A phenylalanine sits in a loop between helices of the target, a CARD domain-containing protein from unclassified Gammaproteobacteria. Around it lies a largely helical site, rich in polar side chains, where a nanobody is modelled to bind. All structures and binding effects here are computed, and none has been measured.

Target sequence: MLMKLIRGGKRTASINEQDWRFVQQGLNQCLASGFITEAERRRIMKYLETNERVEVAVRSLMTGSRSVNSFILSLLQAADDSQLRNDS

Starting nanobody: QVQLVESGGGLVQAGGSLRLSCAASGSTITDYTIGWYRQAPGKERELVAAIDGGDGTTYYADSVKGRFTISRDNAKNTVYLQMNSLKPEDTAVYYCAAQDNFSFTGYWGQGTQVTVSS

Predicted starting complex, target first:
Amino acid sequence: MLMKLIRGGKRTASINEQDWRFVQQGLNQCLASGFITEAERRRIMKYLETNERVEVAVRSLMTGSRSVNSFILSLLQAADDSQLRNDS
Amino acid sequence: QVQLVESGGGLVQAGGSLRLSCAASGSTITDYTIGWYRQAPGKERELVAAIDGGDGTTYYADSVKGRFTISRDNAKNTVYLQMNSLKPEDTAVYYCAAQDNFSFTGYWGQGTQVTVSS
């Protein structure tokens, strides 16, 4: 199933189902353990839902990470860095 | 099966520095991702900085980038948070936590108070 991401009520990006499940499983594990808070999960989800190149970004971080924790940290950093550029 | 003990908190004037230590025992930090979290009264806990003890991946919250540095010393089994250019809004209880990279089990320290006066 191709996950469709919506921005401003219009579809702007997509990500394959396998990659999306990997992201969601990692987020759920880290949230359940307390490694991230709901606020941090929301920042990651906003980034994923608004990133026009979400498939490439996720794949790049997955390849560069040795653990799910490293992947989630890298994803949170990318989300925050993206927001900083947009705010400045 | 890791125990975490924080130290290094205290009272400091704005613009000052503190170094927090998170000493781990019972397991090597190389199997964990260690995060520093803070919580001020009436606010949600937030992740401030984190480091994967195995691969060295780091994270910094926007509010602390350029001012705080997380580091590790595997020989001492300790993670540090160097806090520079401190501001009153940095005032909080700081916790270190370790998440096992394989089982996702989390362990928390007791917390250390950091107070930054204007």
């Amino acid at each position: 199933m191709l996950m469709k991401l919506i921005r401003g009520g219009k579809r702007t990006a997509s990500i394959n189902e396998q990659d999306w499940r990997f992201v969601q499983q990692g987020l759920n594990q880290c949230l359940a353990s307390g490694f991230i808070t709901e606020a941090e999960r929301r920042r990651i989800m906003k980034y994923l839902e608004t990133n026009e190149r979400v498939e490439v970004a996720v794949r790049s971080l997955m390849t560069g990470s040795r653990s799910v924790n490293s992947f989630i940290l890298s994803l949170l950093q990318a989300a925050d860095d993206s927001q900083l550029r947009n705010d400045s | 099966q890791v125990q975490l003990v924080e130290s290094g908190g205290g009272l400091v004037q704005a613009g000052g520095s503190l170094r927090l230590s998170c000493a781990a025992s019972g397991s090597t930090i190389t199997d964990y991702t260690i995060g520093w979290y803070r919580q001020a009264p009436g606010k949600e806990r937030e992740l401030v900085a984190a480091i994967d003890g195995g691969d060295g991946t780091t994270y910094y919250a926007d509010s602390v980038k350029g001012r705080f540095t997380i580091s590790r010393d595997n020989a001492k089994n300790t993670v540090y948070l160097q806090m520079n250019s401190l501001k009153p809004e940095d005032t909080a209880v700081y916790y270190c936590a370790a998440q096992d990279n394989f089982s996702f089990t989390g362990y928390w320290g007791q917390g250390t108070q950091v107070t930054v006066s204007s």

Residues are numbered sequentially along each chain, without an antibody numbering scheme. Each step mutates the template, the best nanobody so far, and is compared with it.

Binder Asp52, in CDR2, hydrogen-bonds to target Ser67 and Ser70. Would D52G be a gain or a loss for binding?

Prediction: Neither, so the template keeps Asp52. Glycine only grazes target Ser70, and binder Gln99 loses its hydrogen bond to target Asn69. These exposed bonds may add little, since water can replace them.

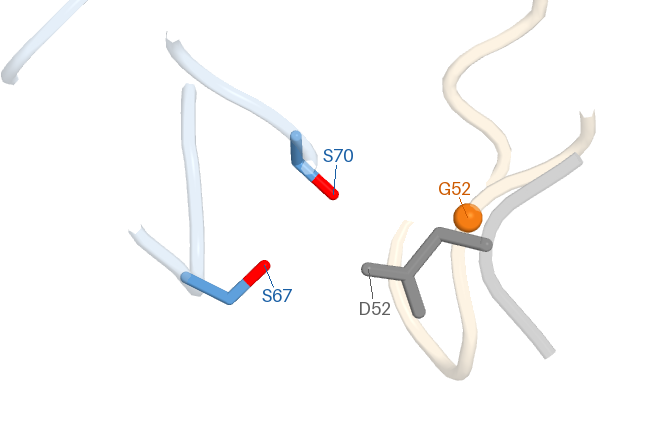
D52G beside target Ser67 and Ser70, with the old side chain gray, the new one orange and target residues blue. Dashes in these pictures mark polar contacts in a single prediction; a bond that most other predictions lack is treated as absent in the text.

Binder Gly106, in CDR3, has no lasting contact with the target. Is binding lost with G106P?

Prediction: No, it is gained, and G106P enters the template. Proline rests against target Ser33, and its ring may also stiffen the loop, lowering the cost of settling into place.

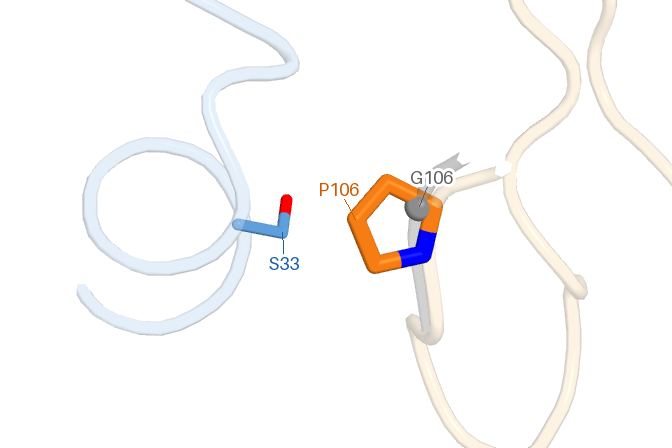
G106P beside target Ser33.

In the binder's CDR3, Gln99 hydrogen-bonds to target Ser33 and lies against Phe35 and Asn69. Binder Asn101 touches target Ser67 and bonds to Asn69, while binder Phe104 contacts target Gln29, Val68 and Asn69. True or false: Q99L/N101Q/F104Y binds less well than the template.

Prediction: True, by a wide margin. Leu99 keeps its packing and adds a backbone bond to Asn69, but loses the Ser33 bond. Gln101 retains only Ser67, and Tyr104 only Gln29, now with a hydrogen bond. Losing two Asn69 contacts may matter, though no single mutation can be blamed.

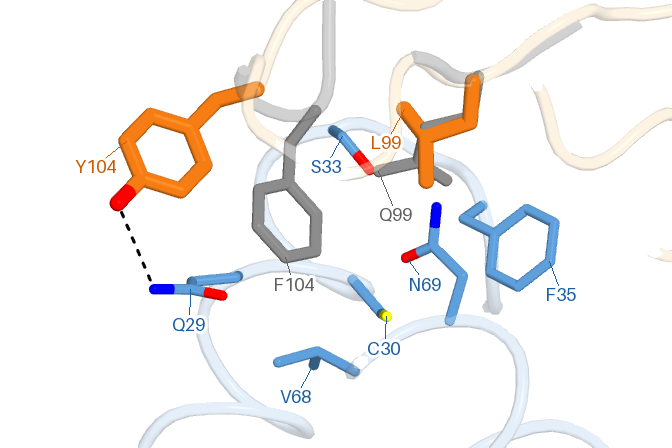
F104Y and Q99L among target Gln29, Ser33, Phe35, Val68 and Asn69.

Binder Thr33, in CDR1, contacts target Phe35, Asn69 and Leu73. Binder Thr57, in CDR2, meets target Ser70 and Leu73, and binder Asp100, in CDR3, brushes target Asn69. Does T33N/T57R/D100G push affinity up or down?

Prediction: Sharply down. No reliable binding arrangement emerges. Arginine may crowd the space a threonine filled, but the three effects cannot be separated.

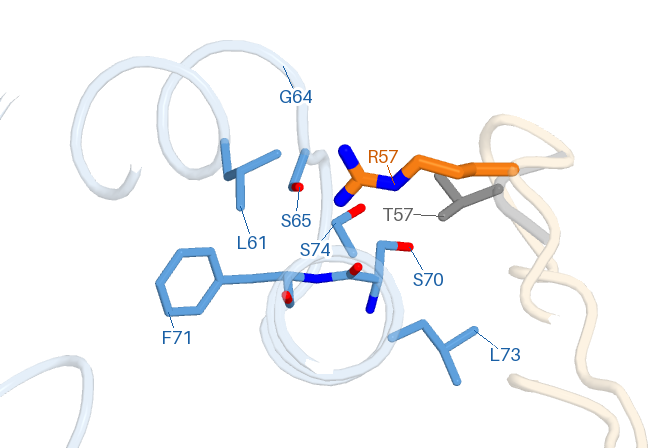
T57R laid onto the template's pose, near target Ser70, Leu73 and Ser74.

Binder Phe104 lies against target Gln29, Val68 and Asn69. How does F104S change affinity?

Prediction: It probably lowers it greatly. Serine only skims target Ser33. Binder Asn101 loses its bond to target Asn69, although Gln99 gains one through its backbone. In this loop, serine apparently finds nothing to replace the ring's packing.

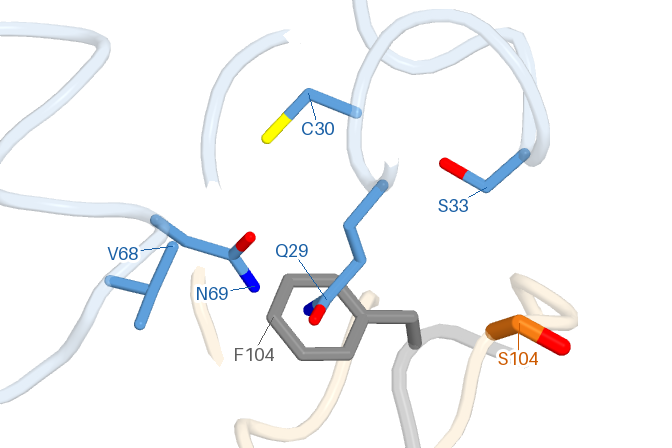
F104S among target Gln29, Ser33, Val68 and Asn69.

Binder Tyr59, in CDR2, hydrogen-bonds to target Arg43 and Asp80 and lies across Leu73, Leu76 and Gln77. Tell me whether Y59I affects binding.

Prediction: It seems to: binding weakens severely, and the complex cannot be placed with confidence. Isoleucine is hydrophobic, but lacks tyrosine's reach and hydroxyl.

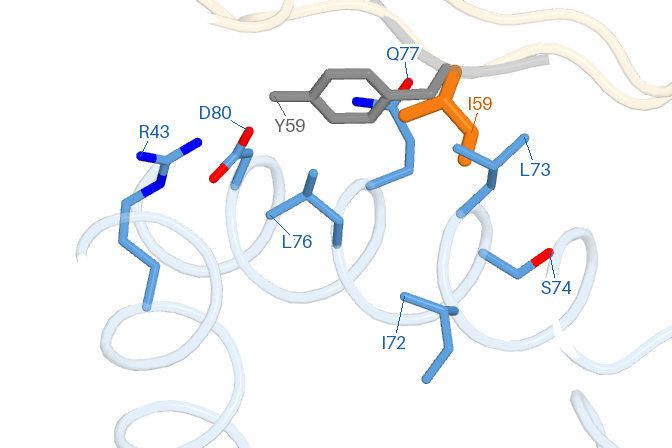
Y59I laid onto the template's pose, near target Arg43, Leu73, Leu76 and Asp80.

Binder Tyr59 thus serves both the target's leucines and its charged pair. Would Y59D be a gain or a loss?

Prediction: A large loss, with no trustworthy model of the complex. Aspartate would cover the leucines poorly and might be repelled by target Asp80.

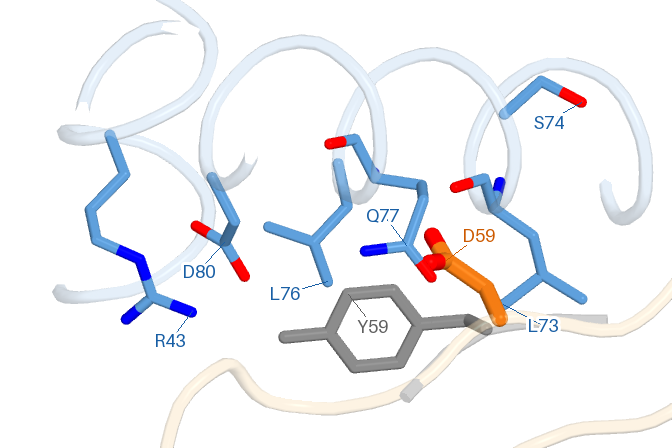
Y59D laid onto the template's pose, near target Arg43, Leu73 and Asp80.

Binder Asp52 bonds to target Ser67 and Ser70. Binder Gln99 meets target Ser33, Phe35 and Asn69, and binder Phe104 meets target Gln29, Val68 and Asn69. Is binding lost with D52R/Q99H/F104Q?

Prediction: Yes, it declines steeply, and the nanobody's placement becomes uncertain. Added bulk at 52 or altered packing in CDR3 could each contribute.

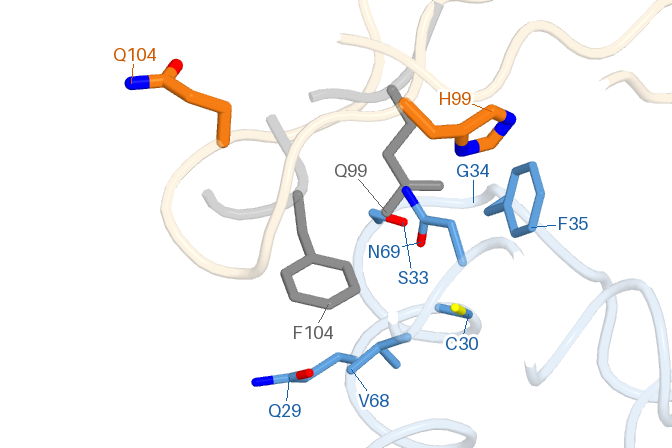
Q99H and F104Q laid onto the template's pose, near target Gln29, Ser33, Phe35 and Asn69.

Binder Gln99 hydrogen-bonds to target Ser33 while touching Phe35 and Asn69. True or false: with Q99I, the nanobody no longer binds as well as the template.

Prediction: False; it binds better, and Q99I is carried forward. Isoleucine gives up the Ser33 bond, stays against Phe35 and bonds to Asn69 through its backbone. A branched hydrocarbon plausibly suits the aromatic ring better than an amide does.

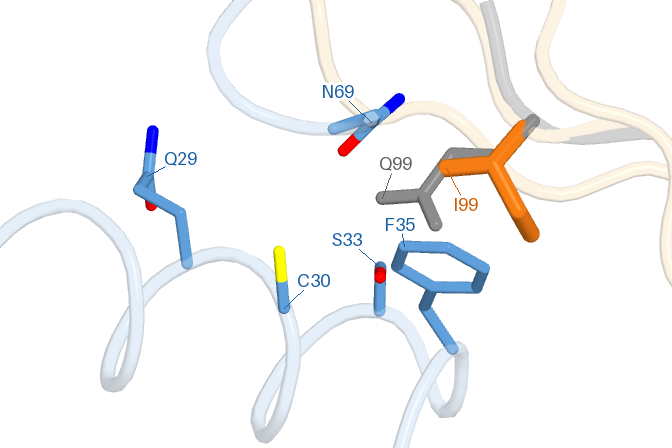
Q99I beside target Ser33, Phe35 and Asn69.

With Ile99 in place, binder Phe104 still contacts target Gln29, Val68 and Asn69. Do you expect F104S to move affinity up or down now?

Prediction: Down, though less steeply than before, so Phe104 stays. Serine touches and hydrogen-bonds to Gln29, which may partly offset the lost packing on Val68 and Asn69.

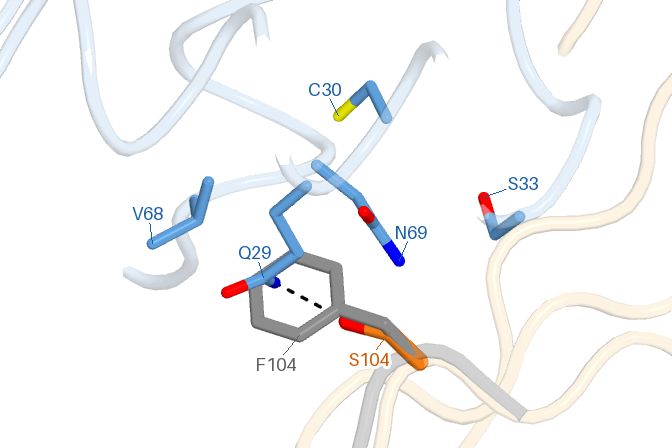
F104S among target Gln29, Val68 and Asn69.

Binder Tyr59 still bonds to target Arg43 and Asp80 and covers Leu73, Leu76 and Gln77. How does Y59P change affinity?

Prediction: It probably lowers it drastically, leaving no dependable bound structure. Proline cannot span these partners and may distort the binder's strand.

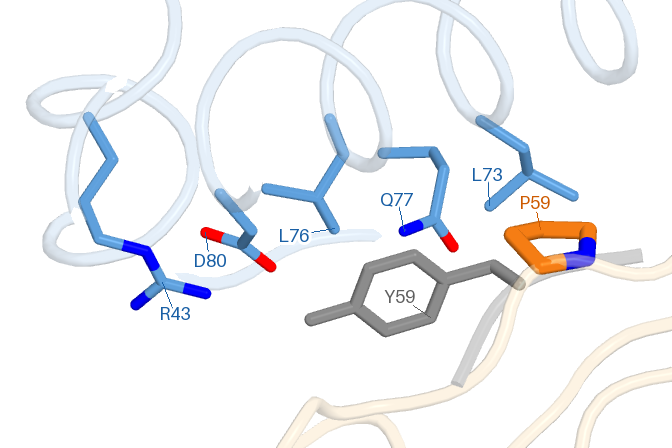
Y59P near target Arg43, Leu73, Leu76 and Asp80.

Binder Tyr59 makes those same contacts with a ring and a hydroxyl. Can you tell whether Y59Q affects binding?

Prediction: It seems to: binding is far weaker, and again no convincing complex forms. Glutamine can hydrogen-bond, so polarity without the ring's shape and reach appears insufficient.

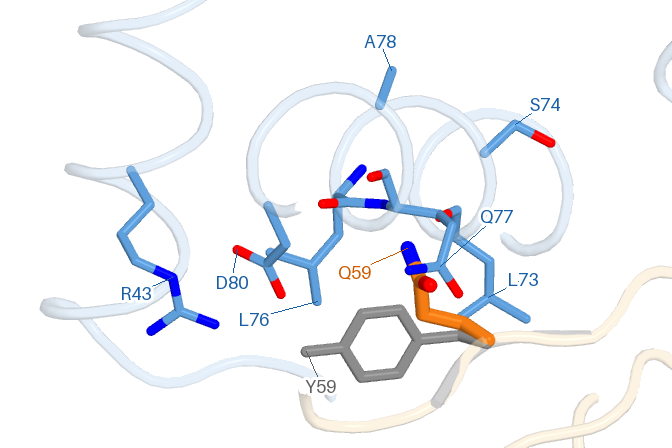
Y59Q laid onto the template's pose, near target Arg43, Leu73, Gln77 and Asp80.

Binder Thr30, in CDR1, grazes target Arg66. Binder Asp52 bonds to target Ser67 and touches Ser70, and binder Phe104 contacts target Gln29, Val68 and Asn69. Would T30E/D52Y/F104T be a gain or a loss?

Prediction: A heavy loss, with the binding position unresolved. Tyrosine may crowd the serines while threonine sheds packing, but neither is tested alone.

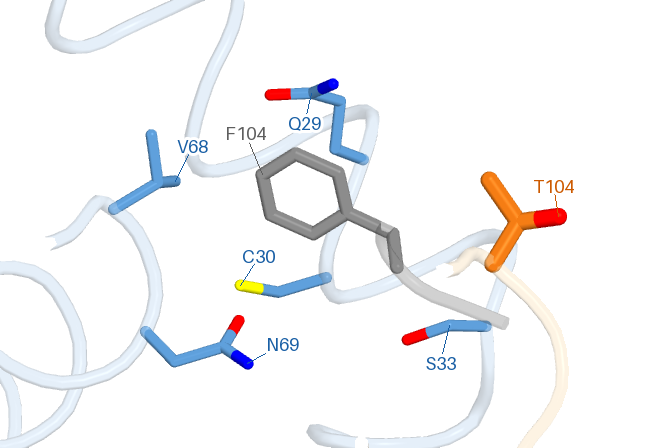
F104T near target Gln29, Val68 and Asn69.

Binder Phe102, in CDR3, has no consistent target contact, while binder Phe104 lies against target Gln29, Val68 and Asn69. Is binding lost with F102D/F104S?

Prediction: No, it is gained, and both mutations join the template. The Asp102 backbone bonds to target Gln29. Ser104 hydrogen-bonds to target Gln29 and Asn69, touches Cys30 and Phe35, and bonds to Ser33 through its backbone. Binder Thr33 gains a bond to target Asn69 but leaves Phe35 and Leu73, and binder Tyr37 stops packing against Phe35.

F104S alone hurt this same template, so its effect appears to depend on position 102. Replacing Phe102 may let the loop reseat with serine tucked in. F102D is not tested alone.

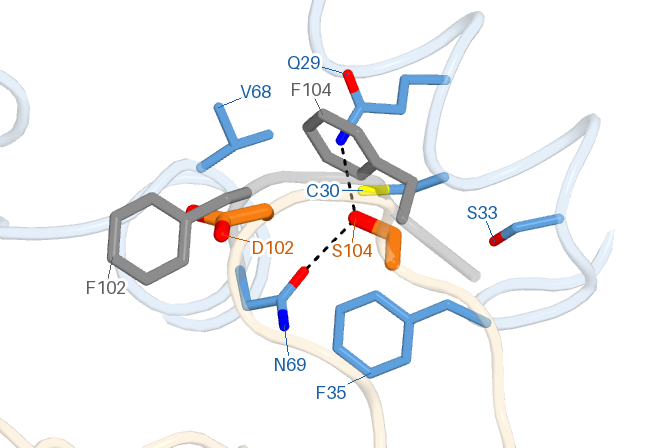
F104S and F102D among target Gln29, Cys30, Ser33, Phe35 and Asn69.

In the binder's CDR3, Asp102 bonds through its backbone to target Gln29, Ser103 brushes target Gln29 and Ser33, and Thr105 brushes Ser33. True or false: D102M/S103T/T105V binds less well than the template.

Prediction: False; it binds better, and all three are kept. The contacts are essentially unchanged and do not explain the gain. Methionine preserves the backbone bond, suggesting that the new arrangement does not require aspartate's charge.

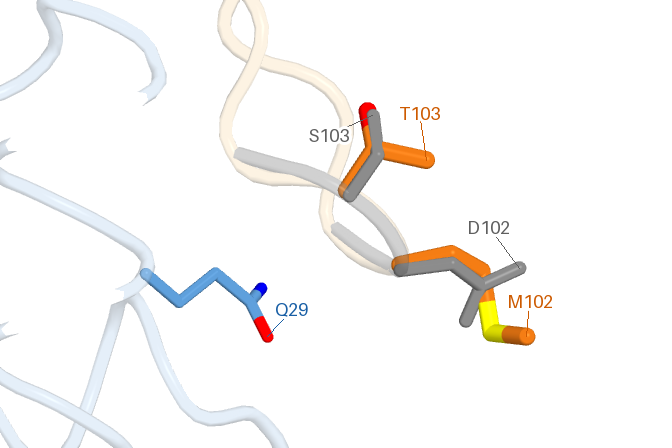
S103T and D102M beside target Gln29.

Binder Ile99 meets target Phe35 and Asn69, and binder Asn101 meets target Ser67 and Asn69. Binder Ser104 engages target Gln29, Cys30, Ser33, Phe35 and Asn69. In your view, does I99L/N101Q/S104Y push affinity up or down?

Prediction: Far down, so the template stands. Leu99 packs against Phe35 and Asn69 without the backbone bond, Gln101 only grazes its partners, and Tyr104 bonds to Gln29 and touches target Val68. Binder Thr33 regains packing on target Phe35 and Leu73, but binder Asp100 and Met102 lose their backbone bonds to Asn69 and Gln29, respectively. The loop seems to be pushed out of its seat, though the responsible mutation is not isolated.

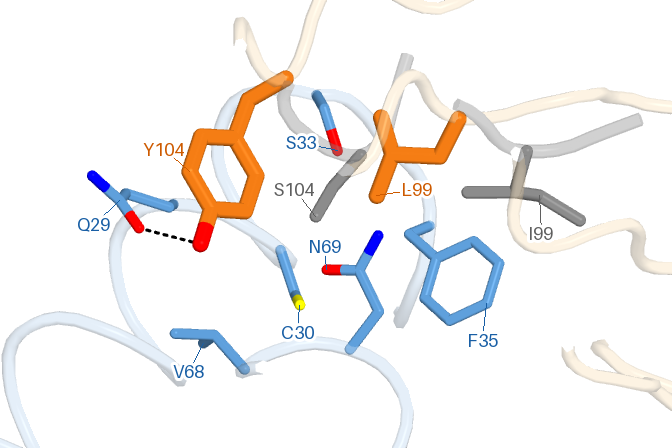
S104Y and I99L among target Gln29, Cys30, Ser33, Phe35 and Asn69.

The best design carries Q99I/F102M/S103T/F104S/T105V/G106P, all in CDR3. It is predicted to bind far better than the starting nanobody, with a confidently modelled interface.

Final nanobody: QVQLVESGGGLVQAGGSLRLSCAASGSTITDYTIGWYRQAPGKERELVAAIDGGDGTTYYADSVKGRFTISRDNAKNTVYLQMNSLKPEDTAVYYCAAIDNMTSVPYWGQGTQVTVSS

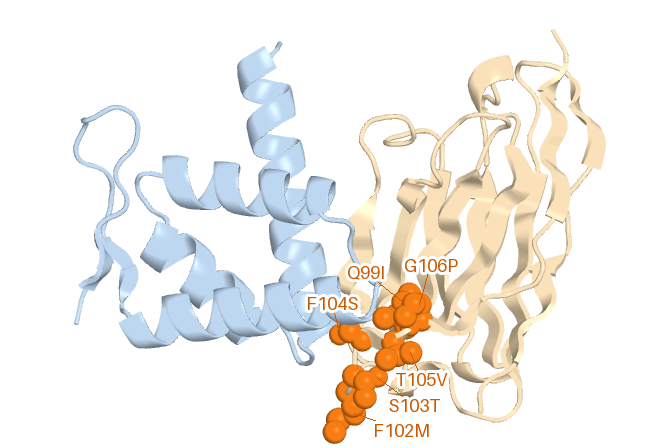
The final complex, with the target pale blue, the binder pale orange and side chains that differ from the start as orange spheres.

The predictions favor tyrosine at binder position 59, with its ring over target Leu73, Leu76 and Gln77 and its hydroxyl reaching Asp80. In CDR3 they favor isoleucine at 99 against target Phe35 and proline at 106 against Ser33. Target Asn69 acts as a hub for hydrogen bonds from binder Thr33, Asn101, Ser104 and the backbones of 99 and 100. Serine is favored at 104 when Phe102 is also replaced, with the backbone at 102 bonding to target Gln29. Otherwise, the aromatic Phe104 fares better.

Binder Asp52 appears dispensable, although both combinations putting a large residue there fare badly. The predictions argue against replacing Tyr59, shrinking Phe104 on its own, or combining Leu99, Gln101 and Tyr104.